Reading a nanobody interface on a protein-disulfide reductase

The surface covered by this nanobody is mostly helical. One helix offers small and nonpolar side chains followed by a pair of glutamates, while a second helical stretch and nearby loops border it with more polar groups. The target is a protein-disulfide reductase from Macrostomum lignano, possibly a single domain of that protein.

Target sequence: MSAKITPLSLTVQDKARNVHKGSDVFKGKKIMLYFSAHWCPPCRTFTPALALFYEEAKASHPNLECVFVSCDRDEASMLSYFNESHGDYYVLPFNSEERTGLAKQYQVSGIPCLIVVDEEGKVLKPNAREDVQKGNFAAINQW

Starting nanobody sequence: DVQLVESGGGLVQPGGSLRLSCAASESIFSSPMMAWYRQGPGEQRELVAVITRSGRARYADSVKGRFTISRDNAKNMVYLLMSNLRPEDTAVYYCNRFPGGPWGQGTQVTVSS

Co-folded model of the target and the binder:
Amino acid sequence: MSAKITPLSLTVQDKARNVHKGSDVFKGKKIMLYFSAHWCPPCRTFTPALALFYEEAKASHPNLECVFVSCDRDEASMLSYFNESHGDYYVLPFNSEERTGLAKQYQVSGIPCLIVVDEEGKVLKPNAREDVQKGNFAAINQW
Amino acid sequence: DVQLVESGGGLVQPGGSLRLSCAASESIFSSPMMAWYRQGPGEQRELVAVITRSGRARYADSVKGRFTISRDNAKNMVYLLMSNLRPEDTAVYYCNRFPGGPWGQGTQVTVSS
Repeated sequence: MSAKITPLSLTVQDKARNVHKGSDVFKGKKIMLYFSAHWCPPCRTFTPALALFYEEAKASHPNLECVFVSCDRDEASMLSYFNESHGDYYVLPFNSEERTGLAKQYQVSGIPCLIVVDEEGKVLKPNAREDVQKGNFAAINQW
Repeated sequence: DVQLVESGGGLVQPGGSLRLSCAASESIFSSPMMAWYRQGPGEQRELVAVITRSGRARYADSVKGRFTISRDNAKNMVYLLMSNLRPEDTAVYYCNRFPGGPWGQGTQVTVSS
């Protein structure tokens, strides 16, 4: 029986392999939980667009964060995908229980899946993929 | 939807350069992301590059450092400058609004000696 997983409770890595506590980086933030895998063709198309969306949005919305929650089958695939295709945001470590626990908690049934939550894990936007696809940065204010 | 017409393909030697053009029937200023895709023989269509309205771009790893996507919002044009071309870049290239479709005829690029 596991407690509810929140962004504040996470341990995440950045692209430099630095480890961060969620309590240090997600307080007061809107967090995009991005469920994705390199083996998934639609994910490979969506991820570059998400990366660009994040990079443009971050300048005017510093309260926006993103965590890649990998559905890849091994760590090498996850890290290669993260480094090559994703934006300069965070990833859950491959060995973390939260990687699969978040998918269960939010009932993720398909990928790519993009859910926006607050620091306590409350869903602010259950599916933000269209906002990203349309480049709708104003939507962040409404999340 | 916006009609998009690709041009500028052709036969080029390995190591050569080519500039693809994409003419839009309507203003692309309102299109937040424009993209180039390609489909090689017997392959699935893949994203090559994507560019935002403001000019920020991301590339597939296979073309990074060799290809440059650009857009001219005033002229309703999207471009793909391809340099240091390789035989594996041989494909039909398509321009589209992200995330793509419906697809036109594209423009054929063949890299061969």

All structures and outcomes here are computed, and no experiment confirms them. Residues are numbered sequentially along each chain, not by an antibody scheme. Edits always refer to the binder, and each trial modifies the running best, initially the starting nanobody.

Trial 1. Val50Tyr/Ser54Thr changes CDR2, where valine rests against the target's Pro48 and Leu52 and serine hydrogen-bonds to its Glu56. Predicted binding is much weaker. The variant has no reliable pose from which to read contacts. Tyrosine may crowd the helix, but the two edits cannot be separated.

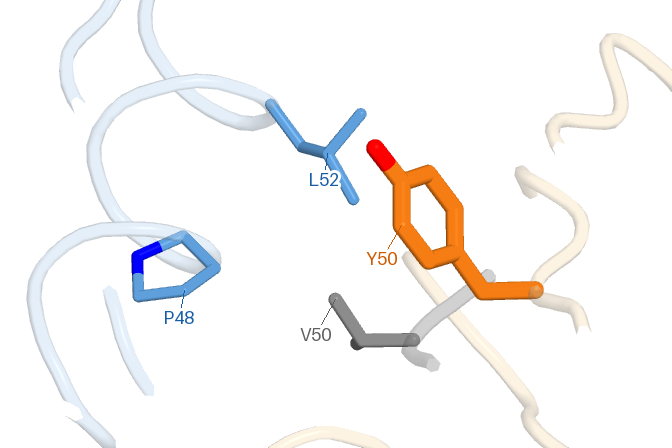
Val50Tyr beside target Pro48 and Leu52, with the old side chain gray, the new one orange and target residues blue. The close-ups each come from a single predicted structure, whose polar contacts are dashed; only those that persist from model to model count as bonds in the text.

Trial 2. Ser54Gly/Pro99Leu replaces the same serine and a CDR3 proline that touches target Gln133. The pair is expected to hurt greatly, leaving the binder's placement uncertain. Glycine lacks the hydroxyl that bonds to target Glu56, and both edits free the backbone, so looser loops are one possible cause.

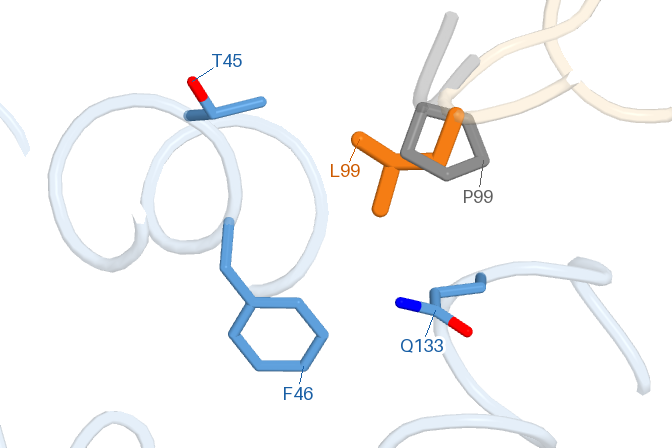
Pro99Leu with target Thr45, Phe46 and Gln133.

Trial 3. Thr52Tyr/Arg58Ala alters two well-connected CDR2 residues. Threonine touches target Leu52 and hydrogen-bonds to target Glu56. Arginine lies along the target's Pro48, Ala51 and Leu52, forms a salt bridge with Glu55, and hydrogen-bonds to the backbone of Ser85 and His86, though it sits near the like-charged Lys15. The variant is predicted to bind far worse and has no dependable pose. Alanine cannot reproduce arginine's network, although tyrosine may contribute to the loss.

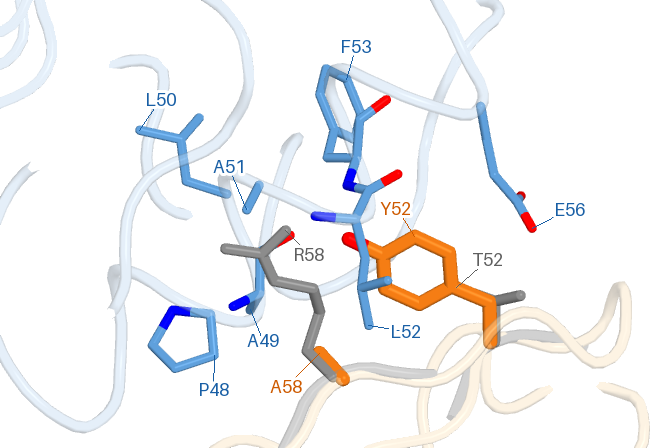
Arg58Ala and Thr52Tyr, overlaid on the earlier design's pose, near target Pro48, Ala51, Leu52 and Glu56.

Trial 4. Arg56Tyr replaces a CDR2 arginine lying against target Glu56. This edit alone makes predicted binding much weaker, and no convincing arrangement emerges. A positive charge probably suits the neighboring glutamates better than a neutral ring does.

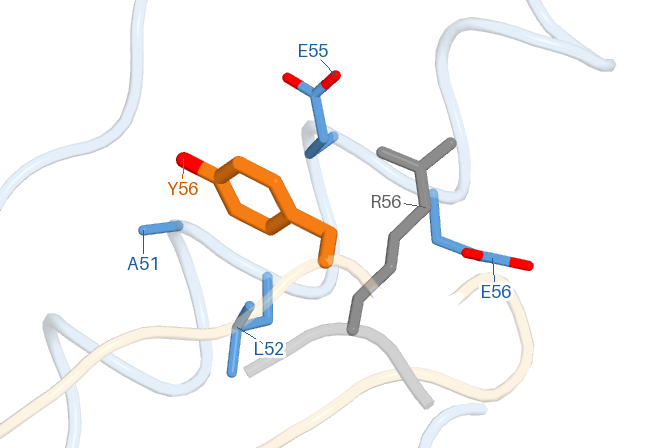
Arg56Tyr with target Ala51, Leu52, Glu55 and Glu56.

Trial 5. Arg58Tyr changes only the arginine that spans the target helix and reaches the backbone of target Ser85 and His86. A large drop in predicted binding follows, with no trustworthy pose. The ring could cover nonpolar surface, but it presumably cannot replace a long, flexible side chain tipped with several hydrogen-bond donors.

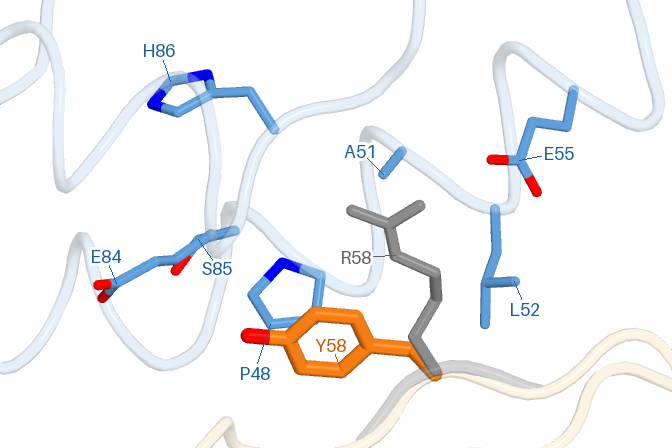
Arg58Tyr, overlaid on the earlier design's pose, among target Pro48, Leu52, Glu55, Ser85 and His86.

Trial 6. Val50Thr/Arg56Phe edits the valine on target Pro48 and Leu52 and the arginine on target Glu56. Together they are expected to hurt badly, and the complex is too uncertain to inspect. The result echoes the aromatic substitution in trial 4, but a hydroxyl against a nonpolar patch could also be costly.

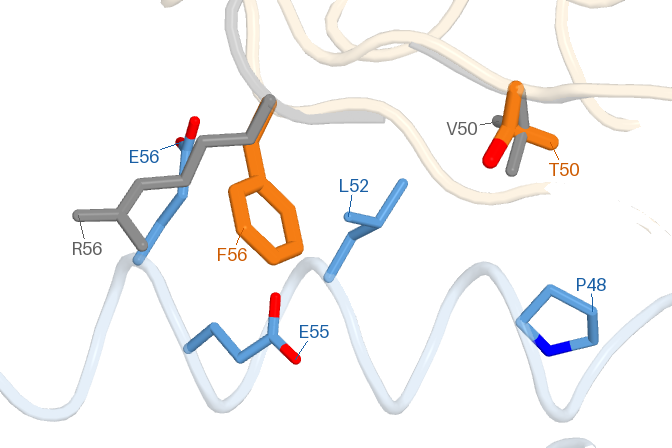
Arg56Phe and Val50Thr, overlaid on the earlier design's pose, with target Pro48, Leu52, Glu55 and Glu56.

Trial 7. Met33Tyr/Thr52Leu replaces a CDR1 methionine touching target Ala49 and Phe53, and the threonine on target Leu52 and Glu56. Predicted binding is much stronger, and the pair joins the running best. Tyrosine contacts the target's Ala49, Leu52 and Gln133 and hydrogen-bonds to the backbone of Ala49 and Val132. Leucine keeps threonine's neighbors without its hydrogen bond, while binder Arg56 shifts toward target Leu52 and Glu55. Bridging two helical stretches and burying more nonpolar surface could both contribute.

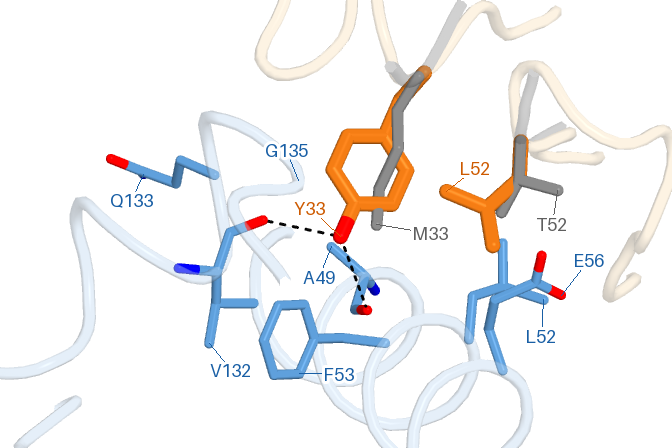
Met33Tyr and Thr52Leu with target Ala49, Leu52, Phe53, Glu56, Val132 and Gln133.

Trial 8. Arg56Lys/Phe98Leu changes the arginine, now touching target Leu52 and Glu55 and salt-bridged to Glu56, and a CDR3 phenylalanine on target Thr45 and Ala49. The variant is predicted to bind better, so both edits carry forward. Lysine preserves the salt bridge, and leucine adds contact with target Pro48. Binder Tyr37 gains a hydrogen bond to the backbone of target Arg44, while binder Ser54 loses its bond to target Glu56. A closer fit with the charge retained is plausible, but neither edit can claim the gain alone.

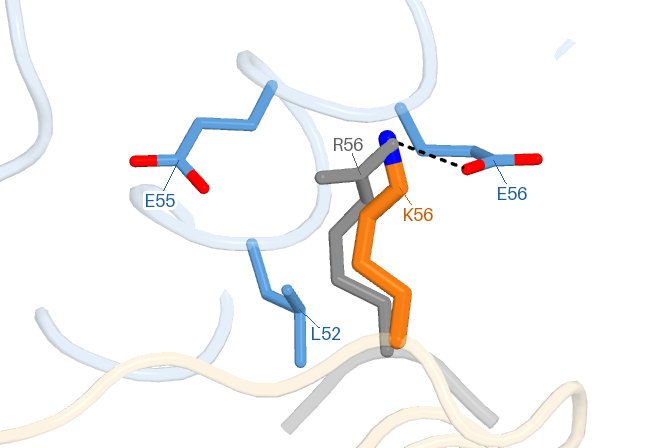
Arg56Lys with target Leu52, Glu55 and Glu56.

Trial 9. Pro32Leu/Ile51Val replaces a CDR1 proline against target Lys134 and Gly135 and a CDR2 isoleucine that only grazes target Leu52. The design is predicted to bind much worse. Leucine retains only Gly135, valine makes no lasting contact, and binder Tyr37 loses its new hydrogen bond. These modest changes hardly explain so large a loss; altered loop shape may be involved.

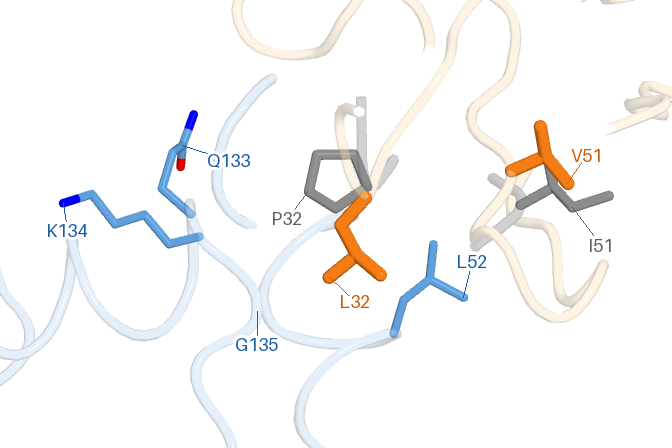
Pro32Leu and Ile51Val with target Leu52, Gln133, Lys134 and Gly135.

Trial 10. Pro99Phe edits the CDR3 proline, which now touches target Thr45, Phe46 and Gln133. It is expected to help and enters the running best. Phenylalanine keeps those neighbors and reaches target Ala49, probably filling the space between the helices more fully. Binder Ser54 recovers its hydrogen bond, while Tyr37 loses its own. The leucine tried here in trial 2 came with another edit on an earlier design, so it says little against nonpolar side chains at this position.

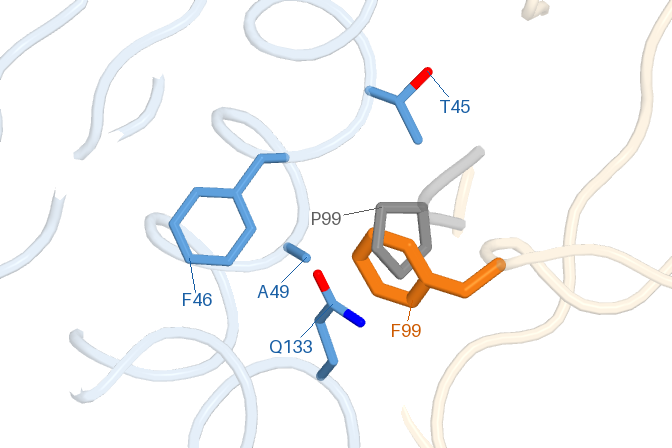
Pro99Phe with target Thr45, Phe46, Ala49 and Gln133.

Trial 11. Tyr33Gln replaces the tyrosine that lies among target Ala49, Leu52, Val132 and Gln133 and bonds to the target backbone. Predicted binding becomes far weaker. Glutamine hydrogen-bonds to the backbone of target Gln133 but loses the ring's packing, suggesting that a polar group alone is insufficient here.

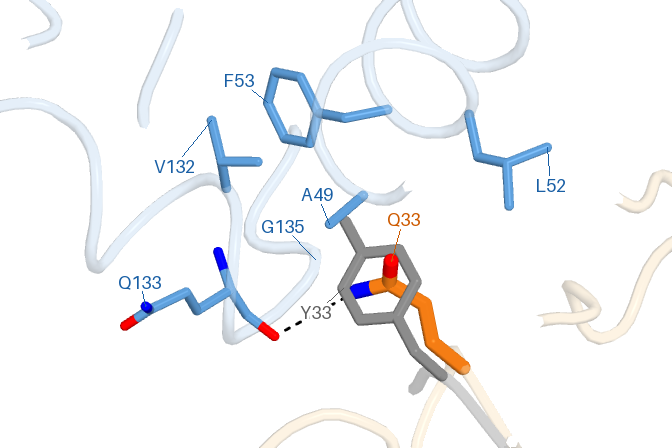
Tyr33Gln with target Ala49, Leu52, Val132 and Gln133.

Trial 12. Pro32Glu/Leu52Phe changes the proline on target Lys134 and Gly135 and the leucine on target Leu52 and Glu56. The combination is expected to hurt. Both new residues keep the old neighbors, and phenylalanine adds target Phe137, but glutamate forms no salt bridge with Lys134. Binder Arg58 regains its salt bridge to target Glu55, while Tyr33 loses its packing against target Val132. The contacts leave the cause unclear.

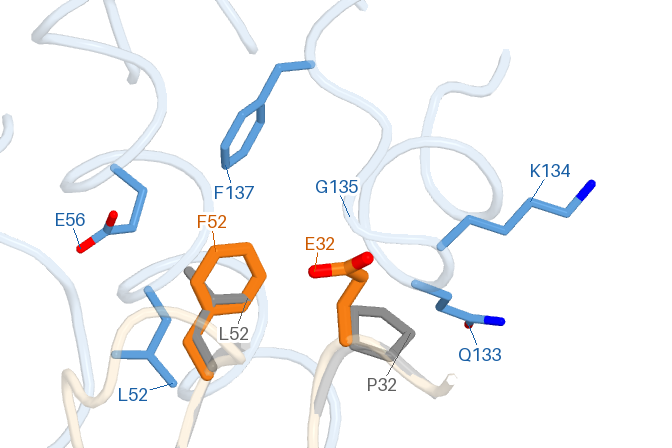
Leu52Phe and Pro32Glu with target Leu52, Glu56, Lys134, Gly135 and Phe137.

Trial 13. Tyr33Leu/Ser54His replaces the tyrosine bridging target Ala49 and Val132 and the serine bonded to target Glu56. Predicted binding is much weaker. Leucine touches only Ala49, histidine just brushes Glu56, and the hydrogen bonds at both positions disappear. Read with trial 11, this suggests that position 33 needs both a broad surface and a polar tip, although histidine may share the blame.

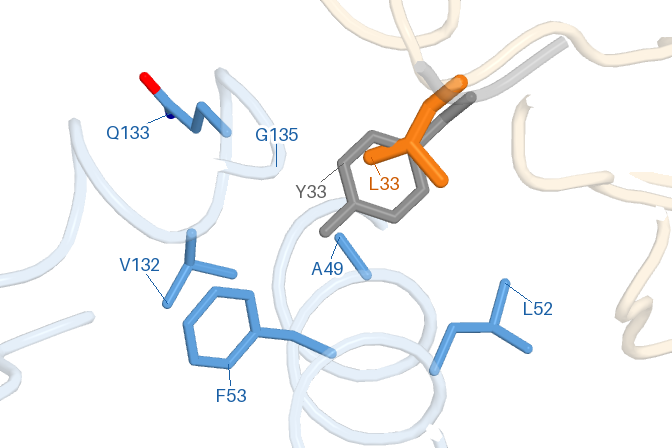
Tyr33Leu with target Ala49, Leu52, Val132 and Gln133.

Trial 14. Phe99Glu swaps out the ring against target Thr45, Phe46, Ala49 and Gln133. The variant is predicted to bind worse. Glutamate makes only glancing contact with Thr45, and binder Tyr33 no longer packs against target Val132. This largely nonpolar site probably offers a carboxylate nothing to compensate for leaving water.

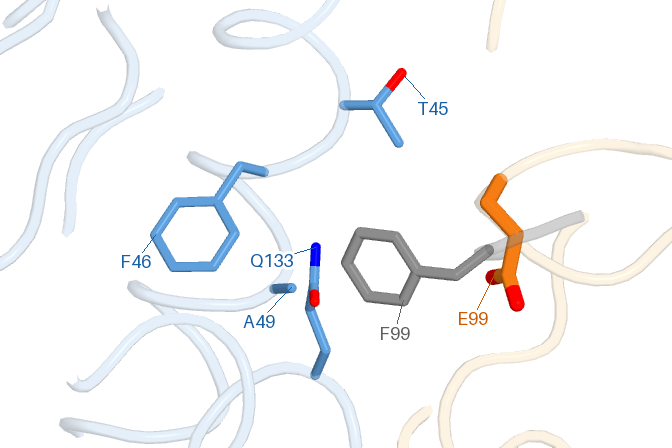
Phe99Glu with target Thr45, Phe46, Ala49 and Gln133.

Trial 15. Leu52His changes the binder leucine resting on target Leu52 and Glu56. This edit is expected to hurt severely. Histidine leaves both neighbors for target Phe137, and a new salt bridge from binder Lys56 to target Glu55 does not make up the loss. A polar ring appears to cover this patch less well than an aliphatic side chain.

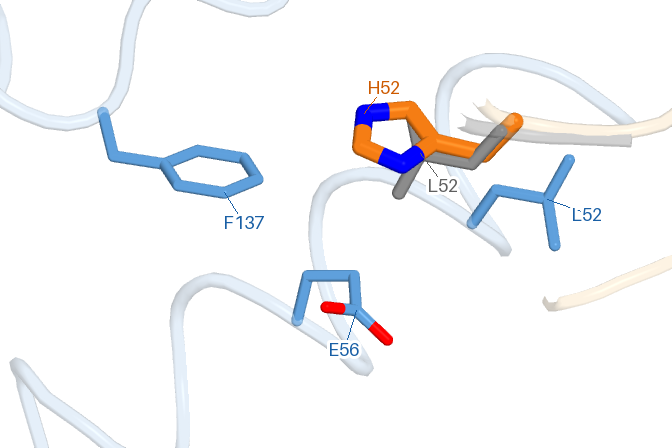
Leu52His with target Leu52, Glu56 and Phe137.

Trial 16. Val50Leu/Leu52Phe enlarges two CDR2 residues that touch target Leu52, the second also touching target Glu56. Predicted binding is weaker. The new leucine adds target Pro48, while phenylalanine leaves target Leu52 and reaches Gly135 and Phe137. Binder Arg53 gains a hydrogen bond to the backbone of target Gly135, and Lys56 a salt bridge to target Glu55. Added contacts need not mean a better fit: the extra bulk may displace the loop, though neither edit is tested alone.

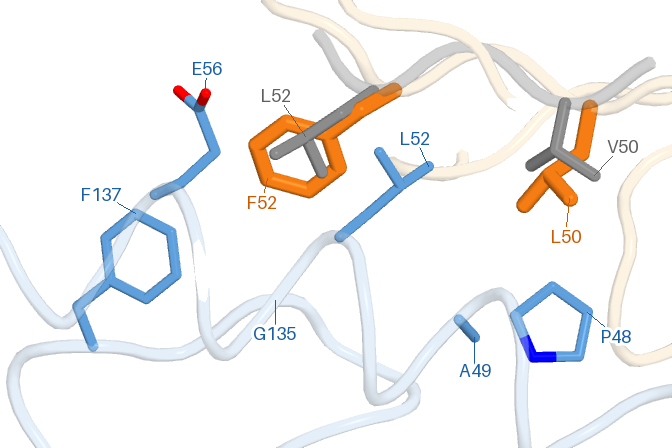
Leu52Phe and Val50Leu with target Pro48, Leu52, Glu56, Gly135 and Phe137.

The best design overall is that of trial 10, carrying Met33Tyr/Thr52Leu/Arg56Lys/Phe98Leu/Pro99Phe. Its interface is modelled with confidence, and it is predicted to bind far better than the starting nanobody.

Final sequence: DVQLVESGGGLVQPGGSLRLSCAASESIFSSPYMAWYRQGPGEQRELVAVILRSGKARYADSVKGRFTISRDNAKNMVYLLMSNLRPEDTAVYYCNRLFGGPWGQGTQVTVSS

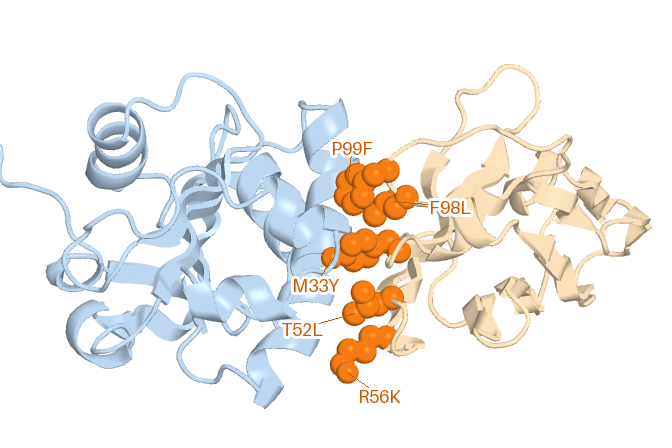
The whole final complex, with the target pale blue, the binder pale orange and side chains that differ from the start as orange spheres.

For this target, the predictions favor covering the helix from Thr45 to Glu56 while reaching across to Val132 and Gln133. On the binder, that means tyrosine at 33 for packing and backbone hydrogen bonds, leucine at 52 over the target's Leu52, and phenylalanine at 99 beside its Phe46. They also favor a positive side chain at binder position 56, facing the glutamates, and arginine at 58, reaching the backbone of target Ser85 and His86. Binder Pro32, Val50, Ser54 and Leu98 are reasonable to retain, although the evidence for them comes only from paired edits. The substitutions to avoid, by these predictions, are aromatic rings at binder positions 52, 56 and 58, glutamate at 99, and side chains at 33 that supply only polarity or only nonpolar bulk.